Biochemist: The target is a MarR family winged helix-turn-helix transcriptional regulator from Butyricicoccus, possibly just one domain of it: MNDCGLHADDLGYLIKQISDKMRANADAVFRKHGLTYSQVHVLSFVQACGGSATQKEIEIYLDVSHPTIVGLVSRLEKSGFVTSHVDENNRRNKIVCVTKKAQQTRESLEIERQKTERRLEQALGQQEREQLMHLLSRLSQIL

The binder is a nanobody, and it starts as: EVQLVESGGGVVQPGGSLRLSCVASRIIVTGYFMAWYRQTPGNQRDWLATIVSGGRINYADSVKGRFTVSRDNAKNTVYLQMNSLRPEDTALYYCRDFRSNYWGQGTLVTVSS

Computed backbone of the complex, before any changes:
């Protein structure tokens, strides 16, 4: 059996397998735009904040180290996806702003995200998708 | 069970006002990363405003000056005060908590004569 069945009745194993497959698919899409998964997360957060956020806010959101955020922001800036400047009202704050390039890329990535969601809904149907989302939310809260 | 519940939607005339509430249950709304969005049929959800750690608030240009976000940490509630409403503000309004990545069910706002 190709799937083996070694962990077939283990929710944790199945969730991990699905997550790994979705991550690999997302990474392939992101690569076409010159972005890593982590860089897309930074961009998505800053855009959800209205196009700007402080580096500290991004650090807290991603729950990663300061050097990690500095590196991510630096690479995004070199690639033209963000700009940054010091907050004149609080010099410890570095403000990160998305560019037009980032906004255009977000539109392309959203189209790909919607295609993926439609495939999942097609495979499960709308009622089963809603049930699955509810169940996954419950598991997320207890772990 | 974590839930975000929007309320306060309704029918209002152009130029009117509404106050929306987003109440979190079972989890403290820290107020670190909460946002309001709206959606019309067939379109993507549009970002309206975000309140982040320390209370800093950013607004979309389309609502700046007309909409105000506030927070009541004691009630675990984030509010959206909407003034000078226009027909194009008709939409289903959602709040979002970035940490849980959960959306509420939305509350409908209709602005019509």

Where do they meet?

Structural biologist: Mainly at the target's helical residues Phe45, Ala48, Cys49, Glu57, Ile60 and Tyr61, with loop residue Gly50 and strand residues Ser52 to Thr54 alongside. The binder also reaches target Gln141, in another helix. Numbering is sequential along each chain, with no antibody scheme. Every structure, and every gain, loss or tie in binding, is computed rather than measured.

Biochemist: With the starting design as our baseline, does Phe33 to Asn, in CDR1, favour binding or disfavour it?

Structural biologist: It disfavours it, by prediction. Phe33 lies against the target's Phe45, Glu57, Ile60 and Tyr61, whereas the mutant has no reliable placement on the target. A small polar amide is probably a poor stand-in for a ring on this largely hydrophobic patch.

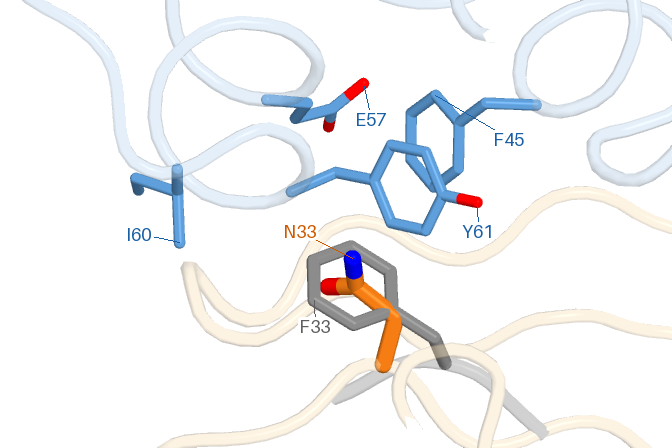
Phe33 to Asn beside Phe45, Glu57, Ile60 and Tyr61, with the old side chain gray, the new one orange and target residues blue. In every panel, a dashed line is a polar contact in that particular model; the text follows the consensus of the predictions, so the two can differ.

Biochemist: Is Arg56 to Trp, in CDR2, good or bad for binding?

Structural biologist: Bad, in the model. Arg56 forms a salt bridge with target Glu57, and with tryptophan the binding mode becomes uncertain. An uncharged indole cannot replace that charge pairing, which may explain the loss.

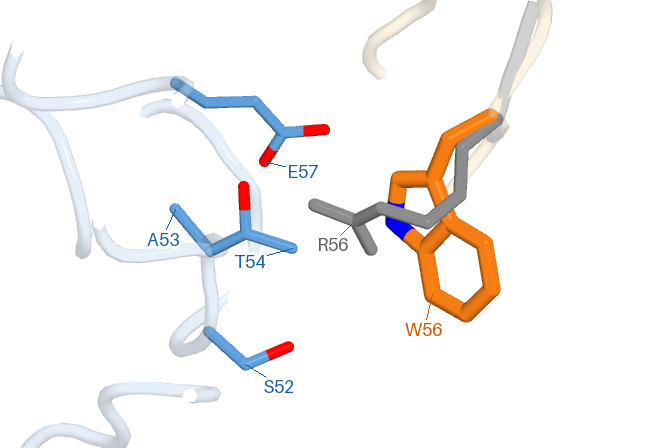
Arg56 to Trp, laid onto the baseline pose, near target Ser52, Ala53, Thr54 and Glu57.

Biochemist: Would Val52 to His, also in CDR2, be a step backward?

Structural biologist: Yes, predicted binding worsens. Val52 rests against target Glu57, while the histidine mutant finds no convincing position. I suspect a polar ring is unwelcome here, but there are no dependable new contacts to confirm that.

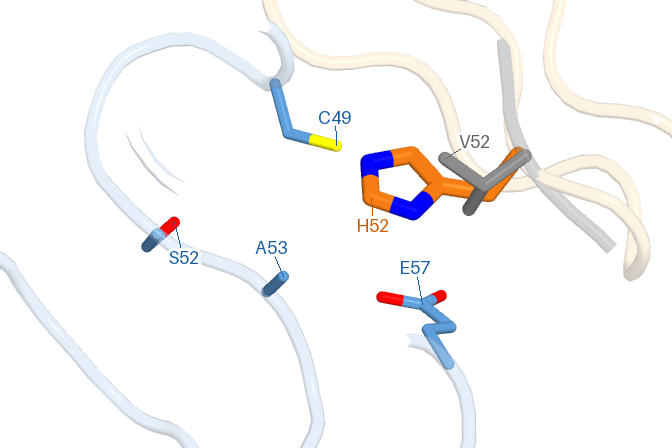
Val52 to His, laid onto the baseline pose, near target Cys49, Ser52, Ala53 and Glu57.

Biochemist: If the binder carried Val52 to Pro, would binding get stronger?

Structural biologist: No, it is expected to weaken. Valine's contact with target Glu57 again gives way to an uncertain complex. Proline is nonpolar, but it restricts the backbone and lacks an amide hydrogen, so it may distort CDR2.

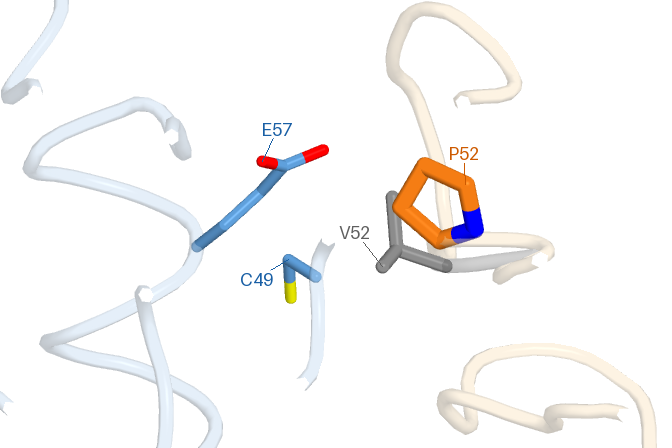
Val52 to Pro near target Cys49 and Glu57.

Biochemist: Does Arg96 to Phe, in CDR3, leave the target bound more firmly than the baseline does?

Structural biologist: No, about as firmly, by prediction. Neither side chain keeps a consistent contact with the target, which fits the indifference to swapping a charge for a ring. We keep arginine.

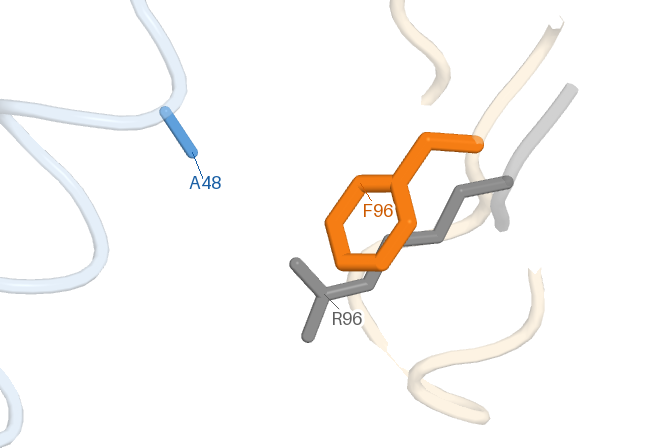
Arg96 to Phe, with target Ala48.

Biochemist: Does Phe33 to Lys favour binding?

Structural biologist: The prediction disfavours it. Lysine might in principle pair with target Glu57, but no trustworthy arrangement emerges. Its flexible, charged chain probably cannot cover target Phe45, Ile60 and Tyr61 as the ring does.

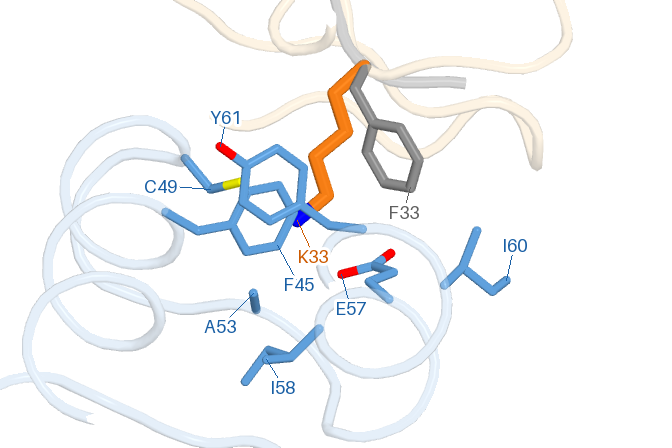
Phe33 to Lys, laid onto the baseline pose, with target residues including Phe45, Glu57, Ile60 and Tyr61.

Biochemist: Good or bad: Ser53 to Tyr, in CDR2?

Structural biologist: Neither, as computed. The serine only grazes target Glu57, and tyrosine reaches over to lie against target Ile60. That new contact brings no clear benefit, so serine stays.

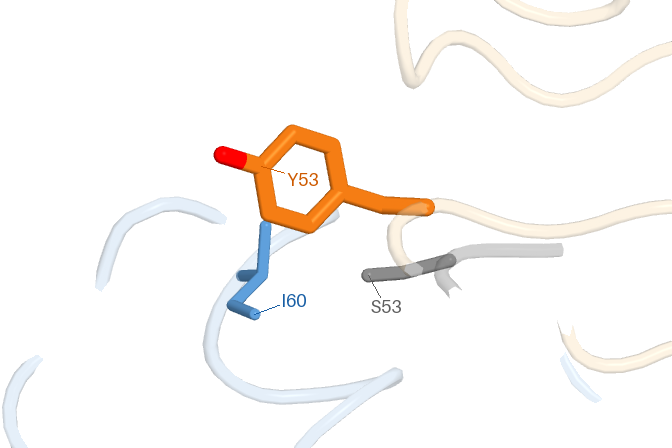
Ser53 to Tyr beside target Ile60.

Biochemist: Would Asn58 to Arg, in CDR2, set the binder back?

Structural biologist: Yes, modelled binding worsens. Asn58 hydrogen bonds to the backbone of target Cys49 and Ser52 and also leans on Cys49. With arginine, the binder cannot be placed with confidence. Arginine can donate hydrogen bonds too, but it is probably too long to reproduce that close fit.

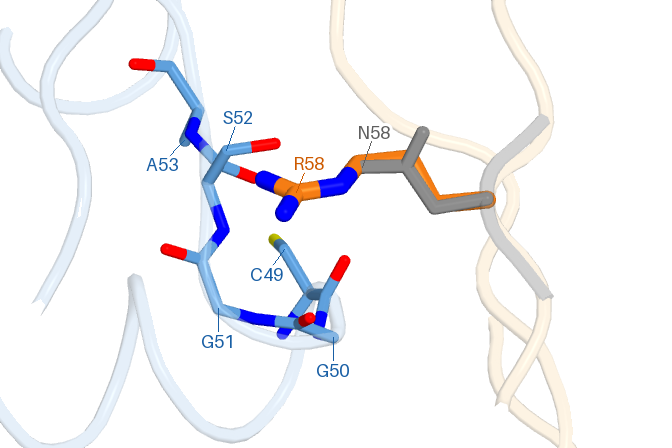
Asn58 to Arg, laid onto the baseline pose, near target Cys49 through Ala53.

Biochemist: Would Arg96 to Gly strengthen binding?

Structural biologist: No, it is predicted to weaken it, and the binding mode becomes unclear. Contacts don't explain this, since Arg96 has no lasting ones with the target. Because phenylalanine is tolerated, a substantial side chain may support the shape of CDR3, which glycine would loosen.

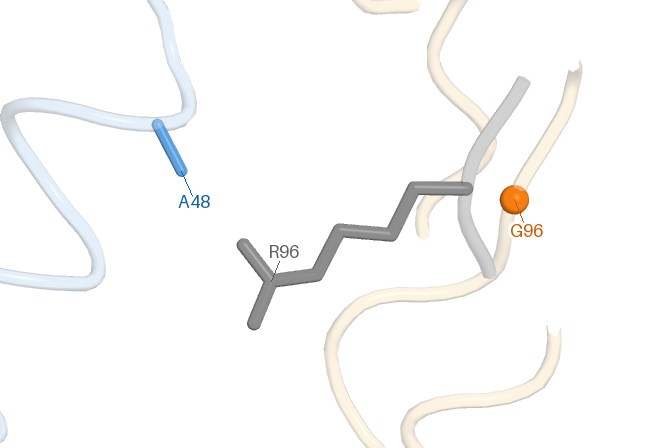
Arg96 to Gly, with target Ala48.

Biochemist: Is the target held more firmly with Phe33 to Arg?

Structural biologist: No, less firmly, in the model. The ring's packing on target Phe45, Glu57, Ile60 and Tyr61 is replaced by no well-defined interface. With asparagine and lysine faring similarly, I infer that this position needs a broad nonpolar surface more than a partner for Glu57.

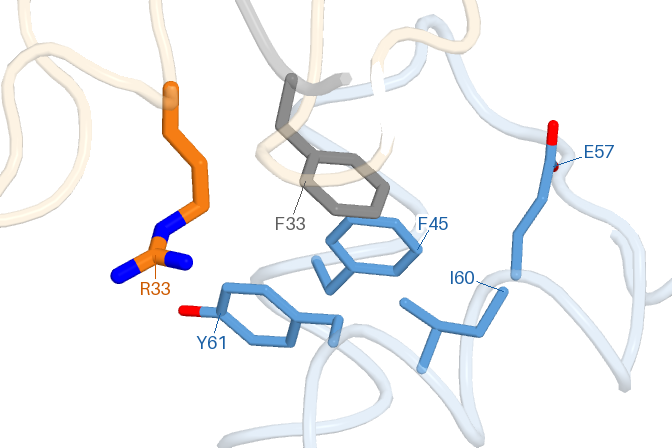
Phe33 to Arg beside target Phe45, Glu57, Ile60 and Tyr61.

Biochemist: Does Phe98 to Leu, in CDR3, favour binding or disfavour it?

Structural biologist: It favours it, by a large predicted margin. Phe98 sits against target Phe45, Ala48 and Tyr61. Leucine keeps the first two contacts and makes a backbone hydrogen bond with Tyr61, while the binder's Arg99 now also packs against that tyrosine. The smaller hydrophobic side chain may let CDR3 settle closer. This mutant becomes the baseline.

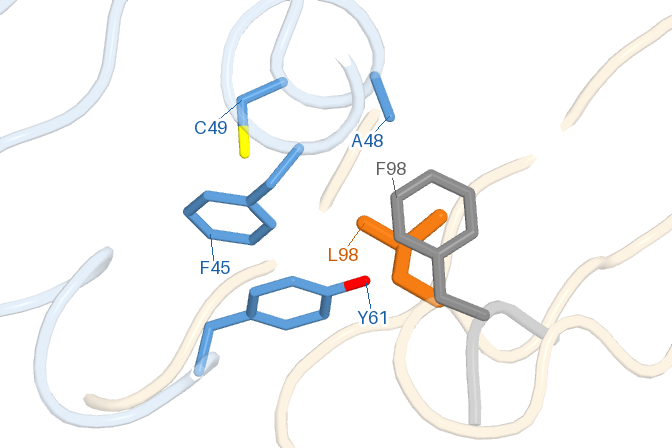
Phe98 to Leu near target Phe45, Ala48, Cys49 and Tyr61.

Biochemist: On that baseline, is Val52 to Phe good or bad?

Structural biologist: Good, by prediction. Where valine packs only against target Glu57, phenylalanine also reaches target Phe45, Cys49 and Ala53, apparently filling a mostly nonpolar space. Other contacts shift too. The binder's framework Tyr37 gains a hydrogen bond to the backbone of target Ala48, while its Trp47 and Thr50 lose theirs, and its Leu98 leaves target Phe45. The baseline now carries both Leu98 and Phe52.

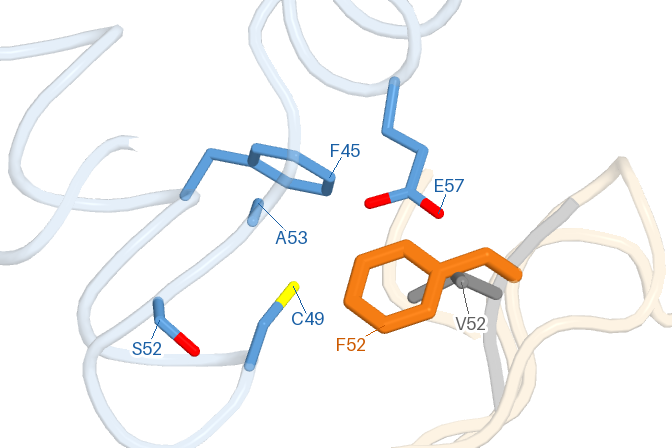
Val52 to Phe among target Phe45, Cys49, Ser52, Ala53 and Glu57.

Biochemist: Would Arg99 to Lys, in CDR3, be a step backward?

Structural biologist: No, the prediction is more like standing still. In this baseline, Arg99 hydrogen bonds to the backbone of target Ile60 and Tyr61 and lies along Tyr61. Lysine keeps both interactions with Tyr61, so the bond to Ile60 seems dispensable. We retain arginine.

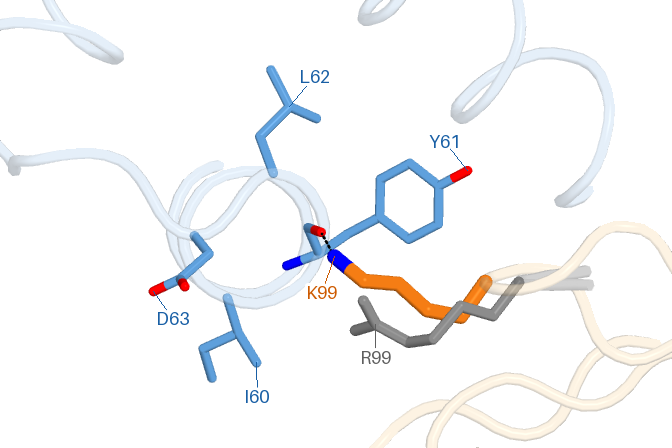
Arg99 to Lys near target Ile60, Tyr61, Leu62 and Asp63.

Biochemist: If the binder carried Asn58 to Trp, would binding get stronger?

Structural biologist: No, it is computed to weaken. Tryptophan rests on target Ser52 but gives up asparagine's hydrogen bonds to the backbone of Cys49 and Ser52. The binder's Trp47 and Thr50 pick up bonds to that Cys49 backbone, apparently without making up the loss.

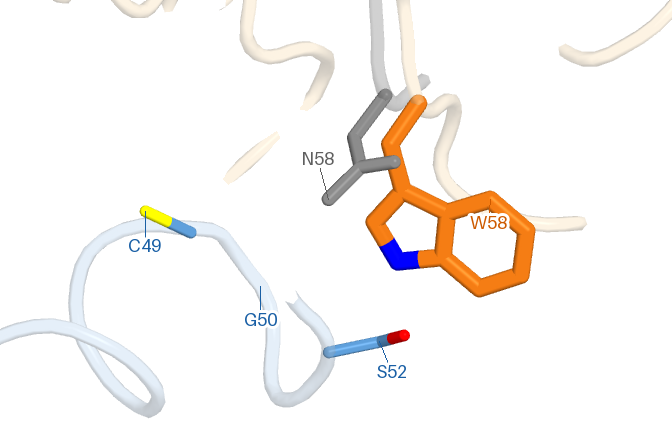
Asn58 to Trp near target Cys49, Gly50 and Ser52.

Biochemist: Does Phe52 to Lys give a firmer hold than the baseline?

Structural biologist: No, a looser one is predicted. Lysine forms a salt bridge with target Glu57 and still touches Cys49, but loses the ring's contacts with Phe45 and Ala53. The binder's Trp47 and Thr50 take back the bonding to target Ala48 from Tyr37, and Leu98 returns to target Phe45. Nonpolar packing seems worth more here than another charge pair.

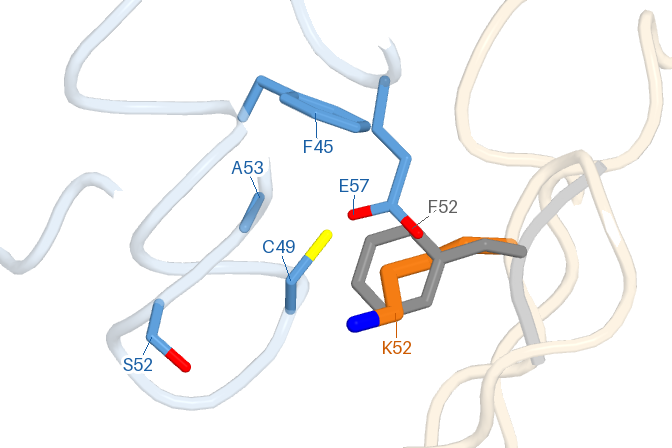
Phe52 to Lys among target Phe45, Cys49, Ser52, Ala53 and Glu57.

Biochemist: Does Asn58 to Phe favour binding or disfavour it?

Structural biologist: It strongly disfavours it in the model, leaving no credible docked arrangement. A phenyl ring cannot make asparagine's hydrogen bonds to the backbone of target Cys49 and Ser52. Taken with arginine and tryptophan, this suggests the spot suits a compact polar group.

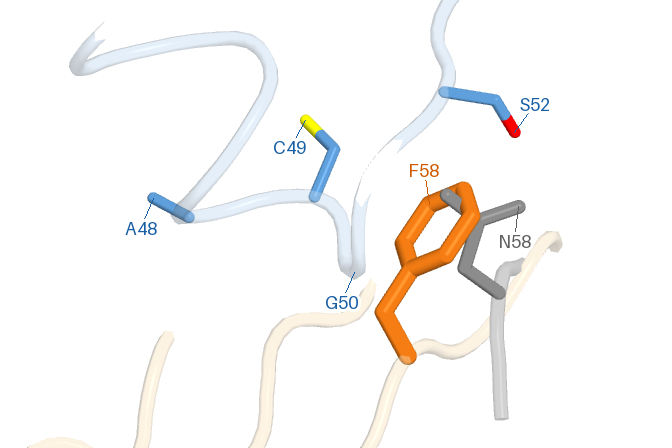
Asn58 to Phe near target Ala48, Cys49, Gly50 and Ser52.

Biochemist: Good or bad for binding: Tyr102 to Arg, in CDR3?

Structural biologist: Neither, by prediction. Tyr102 hydrogen bonds to target Gln141, and arginine makes no persistent contact with the target. That outlying bond probably contributes little. Tyrosine stays.

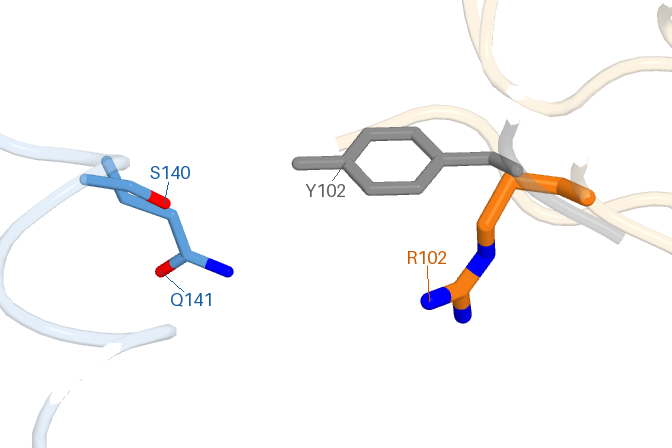
Tyr102 to Arg, with target Ser140 and Gln141.

Biochemist: Would Phe52 to Trp be a step backward?

Structural biologist: Yes, predicted binding is far worse. Tryptophan touches the same target residues as phenylalanine: Phe45, Cys49, Ala53 and Glu57. However, the binder's Phe33 loses target Phe45, its Thr50 loses target Cys49, and its Asn58 no longer bonds to the Cys49 backbone. The larger ring probably crowds its neighbours away from the target.

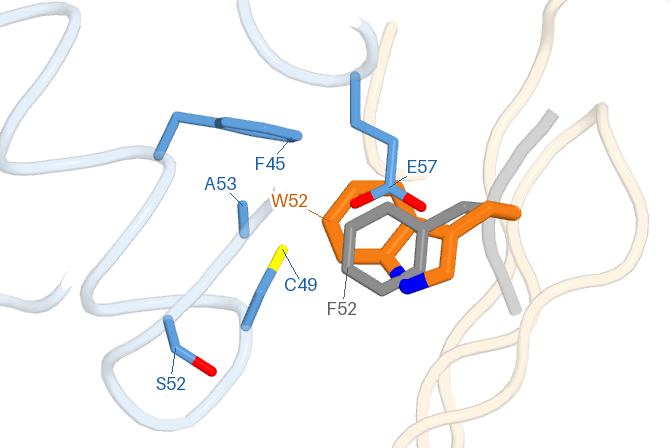
Phe52 to Trp among target Phe45, Cys49, Ser52, Ala53 and Glu57.

Biochemist: Which design comes out best overall?

Structural biologist: The one carrying Phe98 to Leu and Val52 to Phe. It is predicted to bind far better than the start, though confidence in its modelled interface is only moderate. Its sequence is: EVQLVESGGGVVQPGGSLRLSCVASRIIVTGYFMAWYRQTPGNQRDWLATIFSGGRINYADSVKGRFTVSRDNAKNTVYLQMNSLRPEDTALYYCRDLRSNYWGQGTLVTVSS

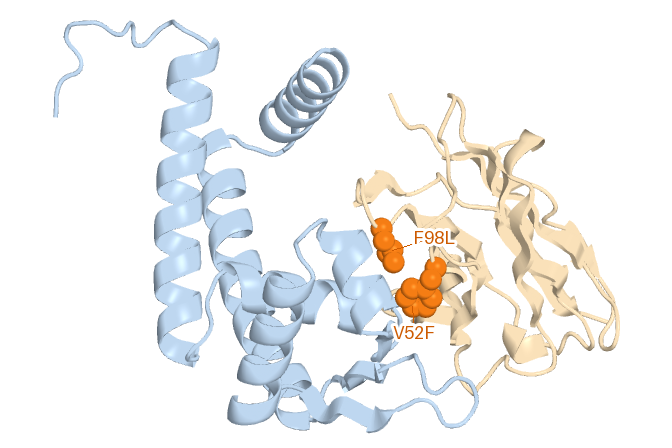
The final complex, with the target pale blue, the binder pale orange, and the changed side chains, Phe52 and Leu98, as orange spheres.

Biochemist: So what does this target want from a binder?

Structural biologist: The predictions favour well-sized hydrophobic side chains with polar anchors around them. Binder Phe33 covers target Phe45, Ile60 and Tyr61, and Phe52 fills in against target Phe45, Cys49, Ala53 and Glu57. At binder position 98, leucine is preferred to phenylalanine, with a backbone hydrogen bond to target Tyr61. The anchors are binder Arg56, paired with target Glu57, and Asn58, bonded to the backbone of target Cys49 and Ser52. Either arginine or lysine serves at 99, and the swaps tried at 53 and 102 matter little.

On the binder, the predictions argue against polar or charged residues at 33, tryptophan at 56, long or aromatic side chains at 58, and glycine at 96. Position 52 appears to need both the right chemistry and the right size: histidine and proline fall short of valine, and lysine and tryptophan fall short of phenylalanine.